# A nanobody against bacterial orotate phosphoribosyltransferase

The surface this nanobody covers on bacterial orotate phosphoribosyltransferase is mainly helical, with charged, polar and nonpolar side chains bordered by loops. All structures and binding effects here are computed estimates, which experiments would have to confirm.

Target sequence: MQNERQKLFELLFERSFLYRPEGFRLASGKISPYYLDCKKTTLCAEALPLIGKLMWQEVKNFTPEAVGGLTLGADPLVSAVCFQAGLEGTPLEGFIVRKEAKGHGTQNFIEGAVKKGMKAVILEDVVTTGGSSLKAVSRARDAGLEVLAVVALVDREEGGLEAIKAQGLSLISLFTINEFLDRLNG

Starting binder: QVQLQESGGGLVQPGGSLRLSCAASGLTRDVLFMSWYRQAPGKERELVATTDSQSGGPQYADSVKGRFTISRDNAKNTVSLQMNSLKPEDTAVYYCNLIEDSADDVDRYWGQGTQVTVSS

Backbone model:
């Protein structure tokens, strides 16, 4: 696990972490000298087994019946975690939260076969201010799920932890932005 | 422009009650959460109560459980906070907070606040 965590970190650093002195315009409108595009790693064959193992180890502590998150960042994470749970023989339903309703049905933002009353963990690739996580939580709750926690690949430490905690939820992250900044300097 | 207007603050004696109200205008998308926060002088803003579009699961800070009740009127986009058995430590500026859905993220809005003072 610690060796696998370090291997995944190096993949994220090499493939997903970008530094530029002139900066990047973030979704918040702020300028940052660094950027994380986790999809360059989460869609990589070398990383995906590591992601599944490492995220499942955090997720399983909540004994969930379902895992899901907001498209597109969560999609490969949901598949990887469900795959890992399947190898262990643990029942788990995956779901995807859409950005737009599909036009009908009681779960009109949800893809997958989750049922009312299921306990769920929300997955995220990057948490910044927590907004996308909270959107996924709201839509999952509207579909009747009991949301237990948010588990993220990377926390950028831009207020997301506080925002998620303010809504009565835990945030667990595999990595923080400080690890990437330390690696950049080291 | 989304605007939040709080009302219902004031001065009350310990053991008294107040009802805060927050009305939202200018909304163009789904409202995901409506919440009340408070901030006492020299302290950090803290969550008091929150609710989502599913009204069956409000959440409260431990310090107000059993005394405060949050309620939401989705037709009017209004959230209220019934505050009973008030204590001096409830003295604070109370802020309405609203989280609106957006394409890739959410939009967050704050009211200007309403003062609640609990003093004998």
């Amino acid at each position: 696990m610690q060796n696998e965590r370090q291997k995944l970190f190096e993949l994220l650093f090499e493939r997903s972490f970008l530094y530029r002195p002139e900066g990047f315009r973030l979704a918040s409108g702020k300028i940052s000298p660094y950027y994380l595009d986790c999809k360059k790693t989460t869609l990589c064959a070398e990383a995906l087994p590591l992601i599944g193992k490492l995220m499942w180890q955090e997720v399983k502590n909540f004994t969930p019946e379902a895992v899901g998150g907001l498209t597109l960042g969560a999609d490969p994470l949901v598949s990887a975690v469900c795959f890992q749970a399947g190898l262990e023989g643990t029942p788990l339903e995956g779901f995807i939260v859409r950005k737009e309703a599909k036009g009908h049905g009681t779960q009109n933002f949800i893809e997958g076969a989750v049922k009312k009353g299921m306990k769920a963990v929300i997955l995220e690739d990057v948490v910044t201010t927590g907004g996308s996580s909270l959107k996924a939580v709201s839509r999952a709750r509207d579909a009747g799920l009991e949301v237990l926690a948010v588990v993220a690949l990377v926390d950028r430490e831009e207020g997301g932890l506080e925002a998620i905690k303010a809504q009565g939820l835990s945030l667990i992250s595999l990595f923080t932005i400080n690890e990437f900044l330390d690696r950049l300097n080291g | 422009q989304v605007q939040l207007q709080e009302s219902g603050g004031g001065l009350v004696q310990p053991g008294g009650s107040l009802r805060l109200s927050c009305a939202a205008s200018g909304l163009t998308r789904d409202v995901l959460f409506m919440s009340w926060y408070r901030q006492a002088p020299g302290k950090e803003r803290e969550l008091v109560a929150t609710t989502d579009s599913q009204s069956g699961g409000p959440q409260y800070a431990d310090s107000v459980k059993g005394r405060f009740t949050i309620s939401r009127d989705n037709a009017k986009n209004t959230v209220s906070l019934q505050m009973n058995s008030l204590k001096p430590e409830d003295t604070a500026v109370y802020y309405c907070n609203l989280i609106e859905d957006s394409a890739d993220d959410v939009d967050r809005y704050w009211g200007q606040g309403t003062q609640v003072t609990v003093s004998s």

Numbering is sequential along each chain, with no antibody scheme. Mutations are always in the binder, and each step is compared with the current lead, the best design so far.

## 1. Ala103Pro/Arg108Phe

Does Ala103Pro/Arg108Phe help or harm binding? It is predicted to harm it. In CDR3, Ala103 makes a backbone hydrogen bond to target Lys135, which proline only grazes. Arg108 hydrogen-bonds to target Thr129, whereas phenylalanine rests against Leu134. The salt bridge from binder Asp52 to target Arg141 also goes. Lost polar contacts may explain the decline, and the starting design stays.

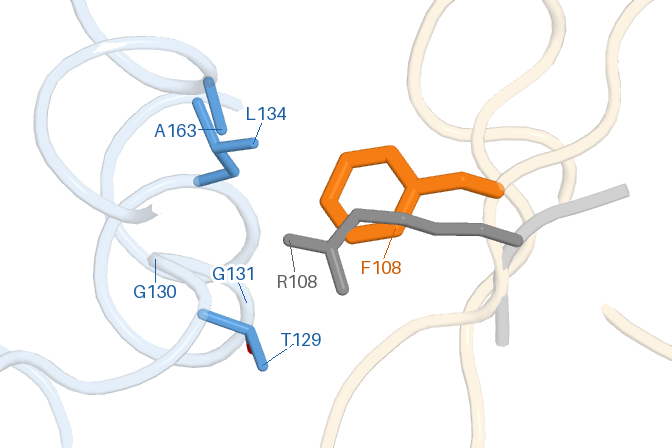
Arg108Phe near target Thr129 and Leu134, with the old side chain gray, the new one orange and target residues blue. Each close-up shows one of several predicted models, with close polar atoms joined by dashes; some don't hold up in repeat predictions, and the text doesn't count them.

## 2. Gln54Ser

Is Gln54Ser likely to be harmful or beneficial? Beneficial, by prediction. In CDR2, glutamine lies against target Asp142, while serine lies against Arg141. The shorter side chain may fit this part of the helix more easily. This variant becomes the current lead.

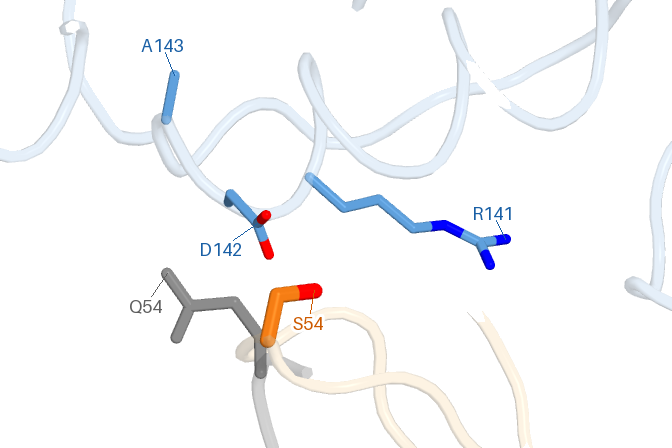
Gln54Ser near target Arg141 and Asp142.

## 3. Asp30Glu/Asp105Gln

Does Asp30Glu/Asp105Gln make a better or a worse binder? A far worse one, in the model. In the current lead, CDR1's Asp30 forms a salt bridge with target Arg139, and CDR3's Asp105 brushes Thr129, Gly131, Ser132 and Lys135. The variant cannot be placed reliably, so its contacts are unknown and we cannot divide the blame.

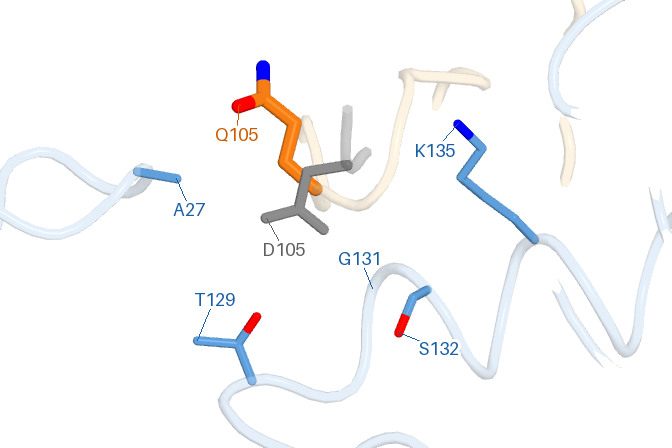
Asp105Gln laid onto the earlier design's pose, near target Thr129, Ser132 and Lys135.

## 4. Asp52Trp

How does Asp52Trp affect recognition of the target? Predicted recognition suffers badly. CDR2's Asp52 pairs with target Arg141, but tryptophan finds no lasting contact. Binder Thr50 and Ser54 lose their packing on target Gln167 and Arg141, although CDR3 gains contacts with Lys135. The large ring probably fits poorly here.

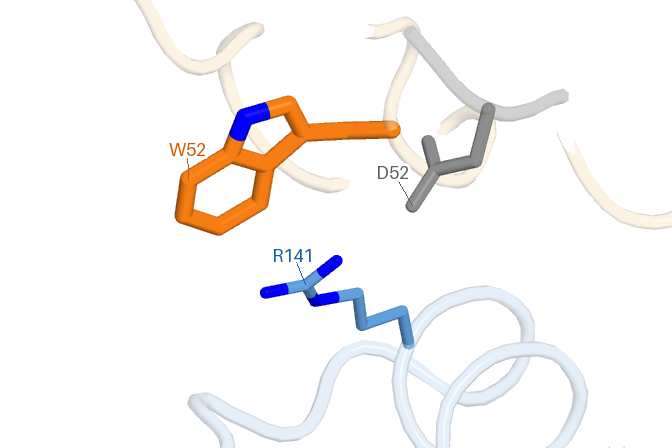
Asp52Trp near target Arg141.

## 5. Asp30Tyr/Thr50Glu

What does Asp30Tyr/Thr50Glu do to binding strength? Computed strength falls sharply. The pair removes the charge facing target Arg139 and replaces the CDR2 threonine that packs against and hydrogen-bonds to Gln167. No dependable pose emerges, and either change could be responsible.

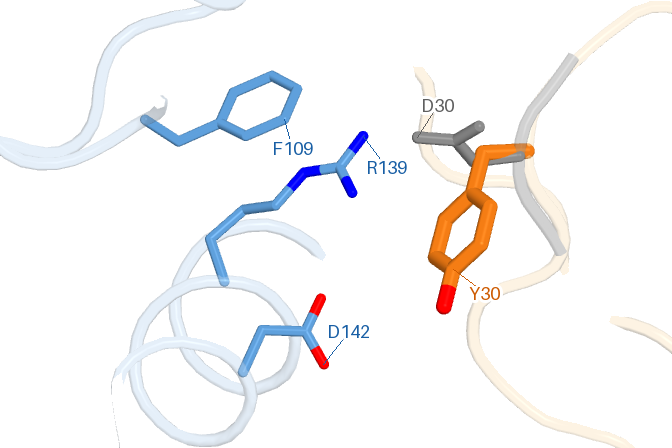
Asp30Tyr laid onto the earlier design's pose, near target Phe109, Arg139 and Asp142.

## 6. Gly56Glu

Would Gly56Glu be a stronger or a weaker candidate? Weaker, the prediction suggests. CDR2's Gly56 has no persistent contact, and glutamate adds a salt bridge to target Arg141, while binder Gln59 loses touch with target Gly168. Binder Asp52 already pairs with that arginine, so a second acid may add little.

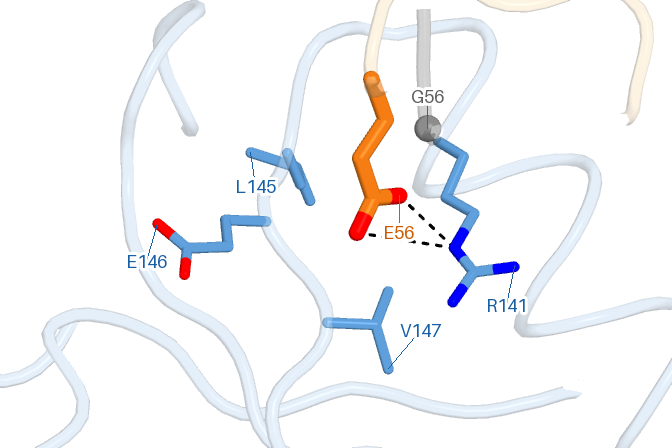
Gly56Glu near target Arg141 and Glu146.

## 7. Asp30Glu

Does Asp30Glu alone help or harm binding? It is predicted to harm it greatly. Glutamate keeps the charge that pairs with target Arg139 and adds just one methylene, yet the complex has no trustworthy pose. In this lead, that change suffices for a loss like step 3's, though the contacts cannot say why.

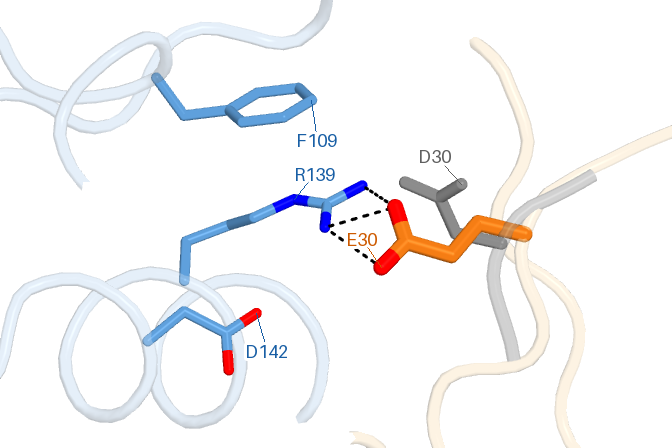
Asp30Glu near target Phe109, Arg139 and Asp142.

## 8. Phe33Asp

Is Phe33Asp likely to be harmful or beneficial? Very harmful, by prediction. CDR1's Phe33 lies across target Leu134, Ser138 and Gln167, and with aspartate the binder cannot be positioned with confidence. A small, charged group is presumably a poor substitute for a ring covering partly nonpolar surface.

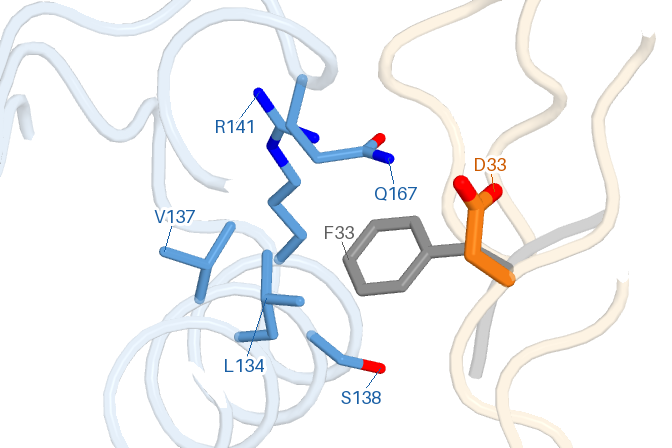
Phe33Asp laid onto the earlier design's pose, near target Leu134, Ser138 and Gln167.

## 9. Ser53Arg

Does Ser53Arg make a better or a worse binder? A better one, in the model. CDR2's Ser53 hydrogen-bonds to target Asp142; arginine packs against that residue and forms a salt bridge with it. This apparently outweighs the like charge of target Arg139 nearby. Ser53Arg joins Gln54Ser in the current lead.

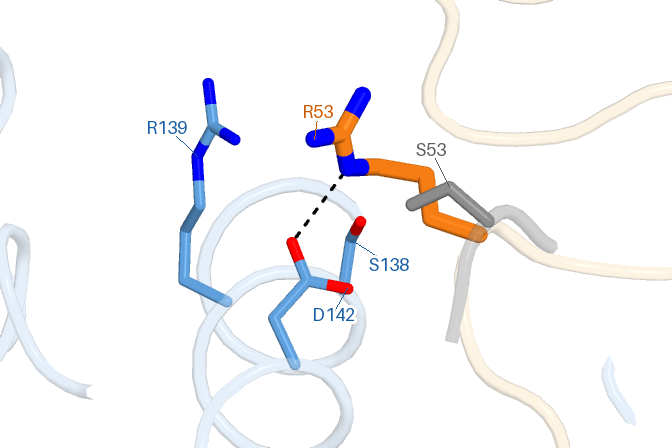
Ser53Arg near target Arg139 and Asp142.

## 10. Asp101Glu/Arg108Lys

How does Asp101Glu/Arg108Lys affect recognition? Predicted recognition suffers severely, although both CDR3 charges are conserved. Asp101 forms salt bridges with target Lys135 and Arg139; glutamate keeps the one to Arg139 but merely packs against Lys135. Lysine loses Arg108's hydrogen bond to the target's Thr129 backbone and just skims Ala163. Binder Ser54 gains contact with target Asp142, but side-chain geometry in CDR3 seems to matter more.

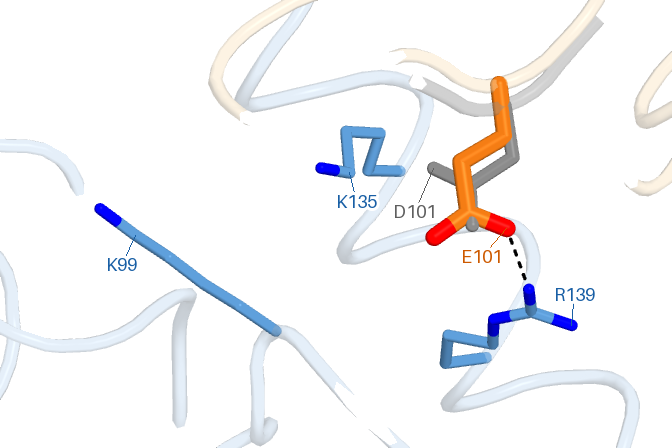
Asp101Glu near target Lys135 and Arg139.

## 11. Asp52Thr/Gly56Asp

What does Asp52Thr/Gly56Asp do to binding strength? Computed strength increases. Threonine gives up the salt bridge to target Arg141, but packs against Ser138 and Arg141 and hydrogen-bonds to Asp142. Asp56 forms a salt bridge with target Lys116, where glycine held nothing.

Elsewhere, binder Leu32 gains a backbone hydrogen bond to target Ser138, Phe33 reaches target Val137, and framework Tyr37 hydrogen-bonds to the target's Ala166 backbone. Binder Leu47 leaves Ala166, and Arg53 loses both its packing on target Asp142 and its closeness to Arg139. The binder seems to settle differently, and neither mutation can take sole credit. Both enter the current lead.

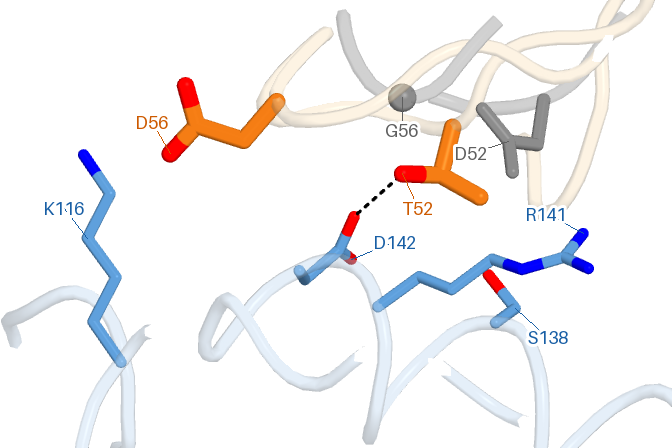
Asp52Thr/Gly56Asp near target Lys116, Ser138, Arg141 and Asp142.

## 12. Ser55Pro

Would Ser55Pro be a stronger or a weaker candidate? Neither; it is predicted to be about equivalent. This CDR2 position makes no sustained contact as serine or proline, which may explain the tolerance, though binder Arg53 again nears target Arg139. The current lead keeps serine.

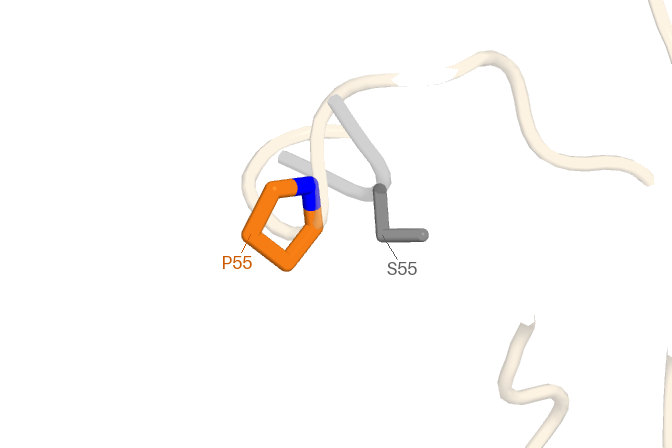
Ser55Pro, with no target residue close enough to draw.

## 13. Asp30Glu/Arg108His

Does Asp30Glu/Arg108His help or harm binding? Neither, really, by prediction. Glu30 keeps the salt bridge to target Arg139, without aspartate's packing. Arg108 now only brushes target Leu134 and Ala163, and histidine brushes Leu134. The contrast with step 7 suggests that Asp30Glu's cost depends on the rest of the binder. The current lead is unchanged.

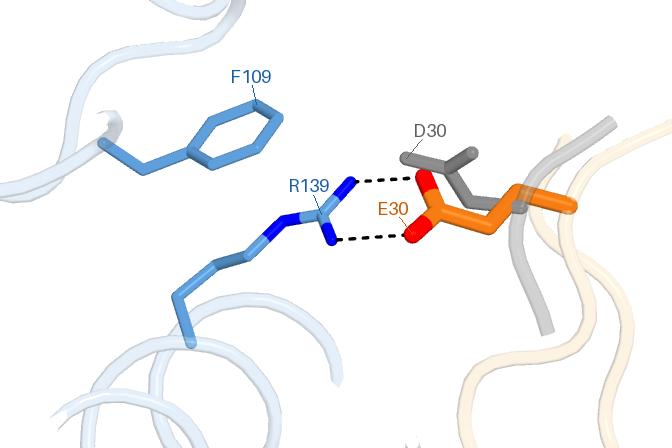
Asp30Glu near target Phe109 and Arg139.

## 14. Ser102Asp/Asp104Gly

Is Ser102Asp/Asp104Gly likely to be harmful or beneficial? Strongly harmful, in the model. In CDR3, position 102 keeps its backbone hydrogen bond to target Lys135, and position 104 grazes that lysine as before, so local contacts do not explain it. Further away, the contacts gained by binder Leu32, Phe33 and Tyr37 in step 11 vanish, while Leu47, Thr51 and Thr52 gain others. An altered loop may shift the whole binder.

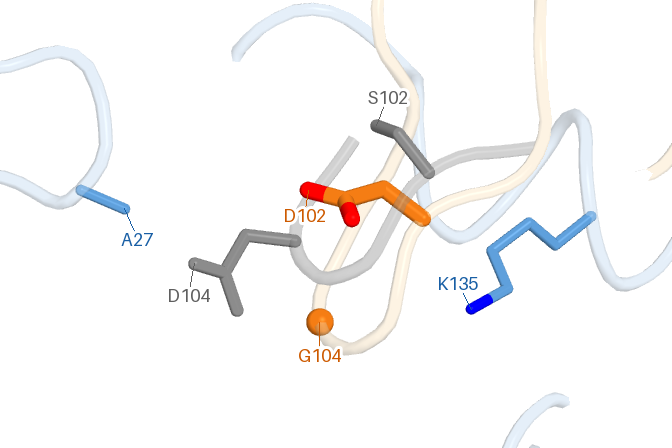
Ser102Asp/Asp104Gly near target Ala27 and Lys135.

## 15. Thr52Tyr

Does Thr52Tyr make a better or a worse binder? A much worse one is predicted. Tyrosine packs against and hydrogen-bonds to target Arg141, but loses threonine's contacts with Ser138 and Asp142. Binder Gln59 also loses its packing on Arg141. As with tryptophan, the site seems ill suited to a large ring.

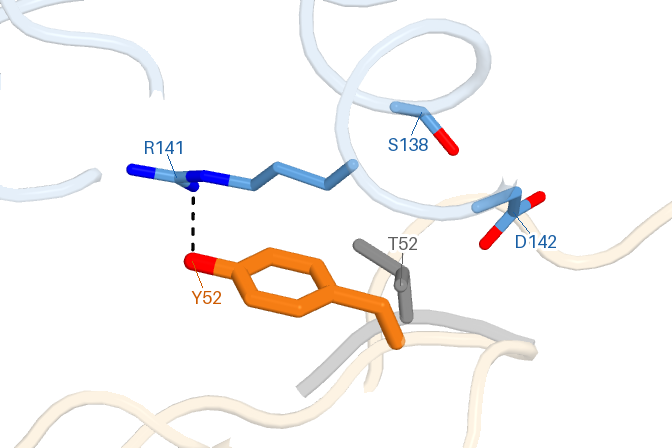
Thr52Tyr near target Ser138, Arg141 and Asp142.

## 16. Ser102Ala/Ala103Pro

How does Ser102Ala/Ala103Pro affect recognition? Predicted recognition is essentially the same. The hydrogen bond from position 102 to target Lys135 uses the backbone, so alanine retains it. Position 103 now touches that lysine only lightly, so proline probably has less to disrupt than in step 1. The current lead stays.

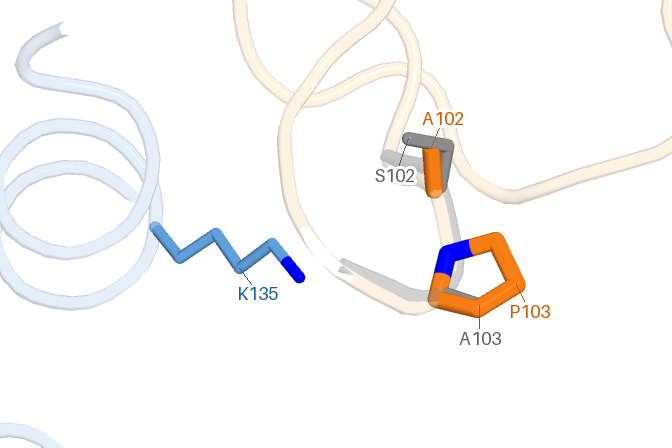
Ser102Ala/Ala103Pro near target Lys135.

## What this target wants from a binder

The best design comes from step 11 and carries Asp52Thr/Ser53Arg/Gln54Ser/Gly56Asp, all in CDR2. It is predicted to bind far better than the start, with a confidently modelled interface.

Final binder: QVQLQESGGGLVQPGGSLRLSCAASGLTRDVLFMSWYRQAPGKERELVATTTRSSDGPQYADSVKGRFTISRDNAKNTVSLQMNSLKPEDTAVYYCNLIEDSADDVDRYWGQGTQVTVSS

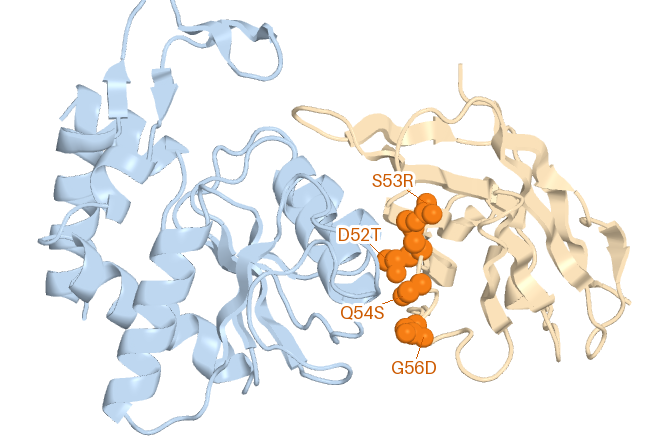
The final complex, with the target pale blue, the binder pale orange and side chains that differ from the start as orange spheres.

The predictions favor acids facing the target's basic residues: binder Asp30 at Arg139, Asp101 at Lys135 and Arg139, and Asp56, introduced together with Thr52, at Lys116. They favor an aromatic Phe33 over target Leu134, Val137, Ser138 and Gln167, with Leu32 packed alongside. Binder Ser35 and Thr50 hydrogen-bond to target Gln167, Tyr37 to the Ala166 backbone, and the CDR3 backbone to Lys135.

Around target Arg141 and Asp142, the predictions favor small polar side chains at binder positions 52 and 54, and arginine at 53, although in the final model Arg53 holds Asp142 through a backbone hydrogen bond.

They disfavor large rings at binder position 52, aspartate at 33, glutamate at 56 alongside Asp52, and the pairs Asp101Glu/Arg108Lys and Ser102Asp/Asp104Gly. Glutamate at 30 is risky, being tolerated in only one setting. Neither a conserved charge nor an extra salt bridge guarantees good predicted binding on this surface.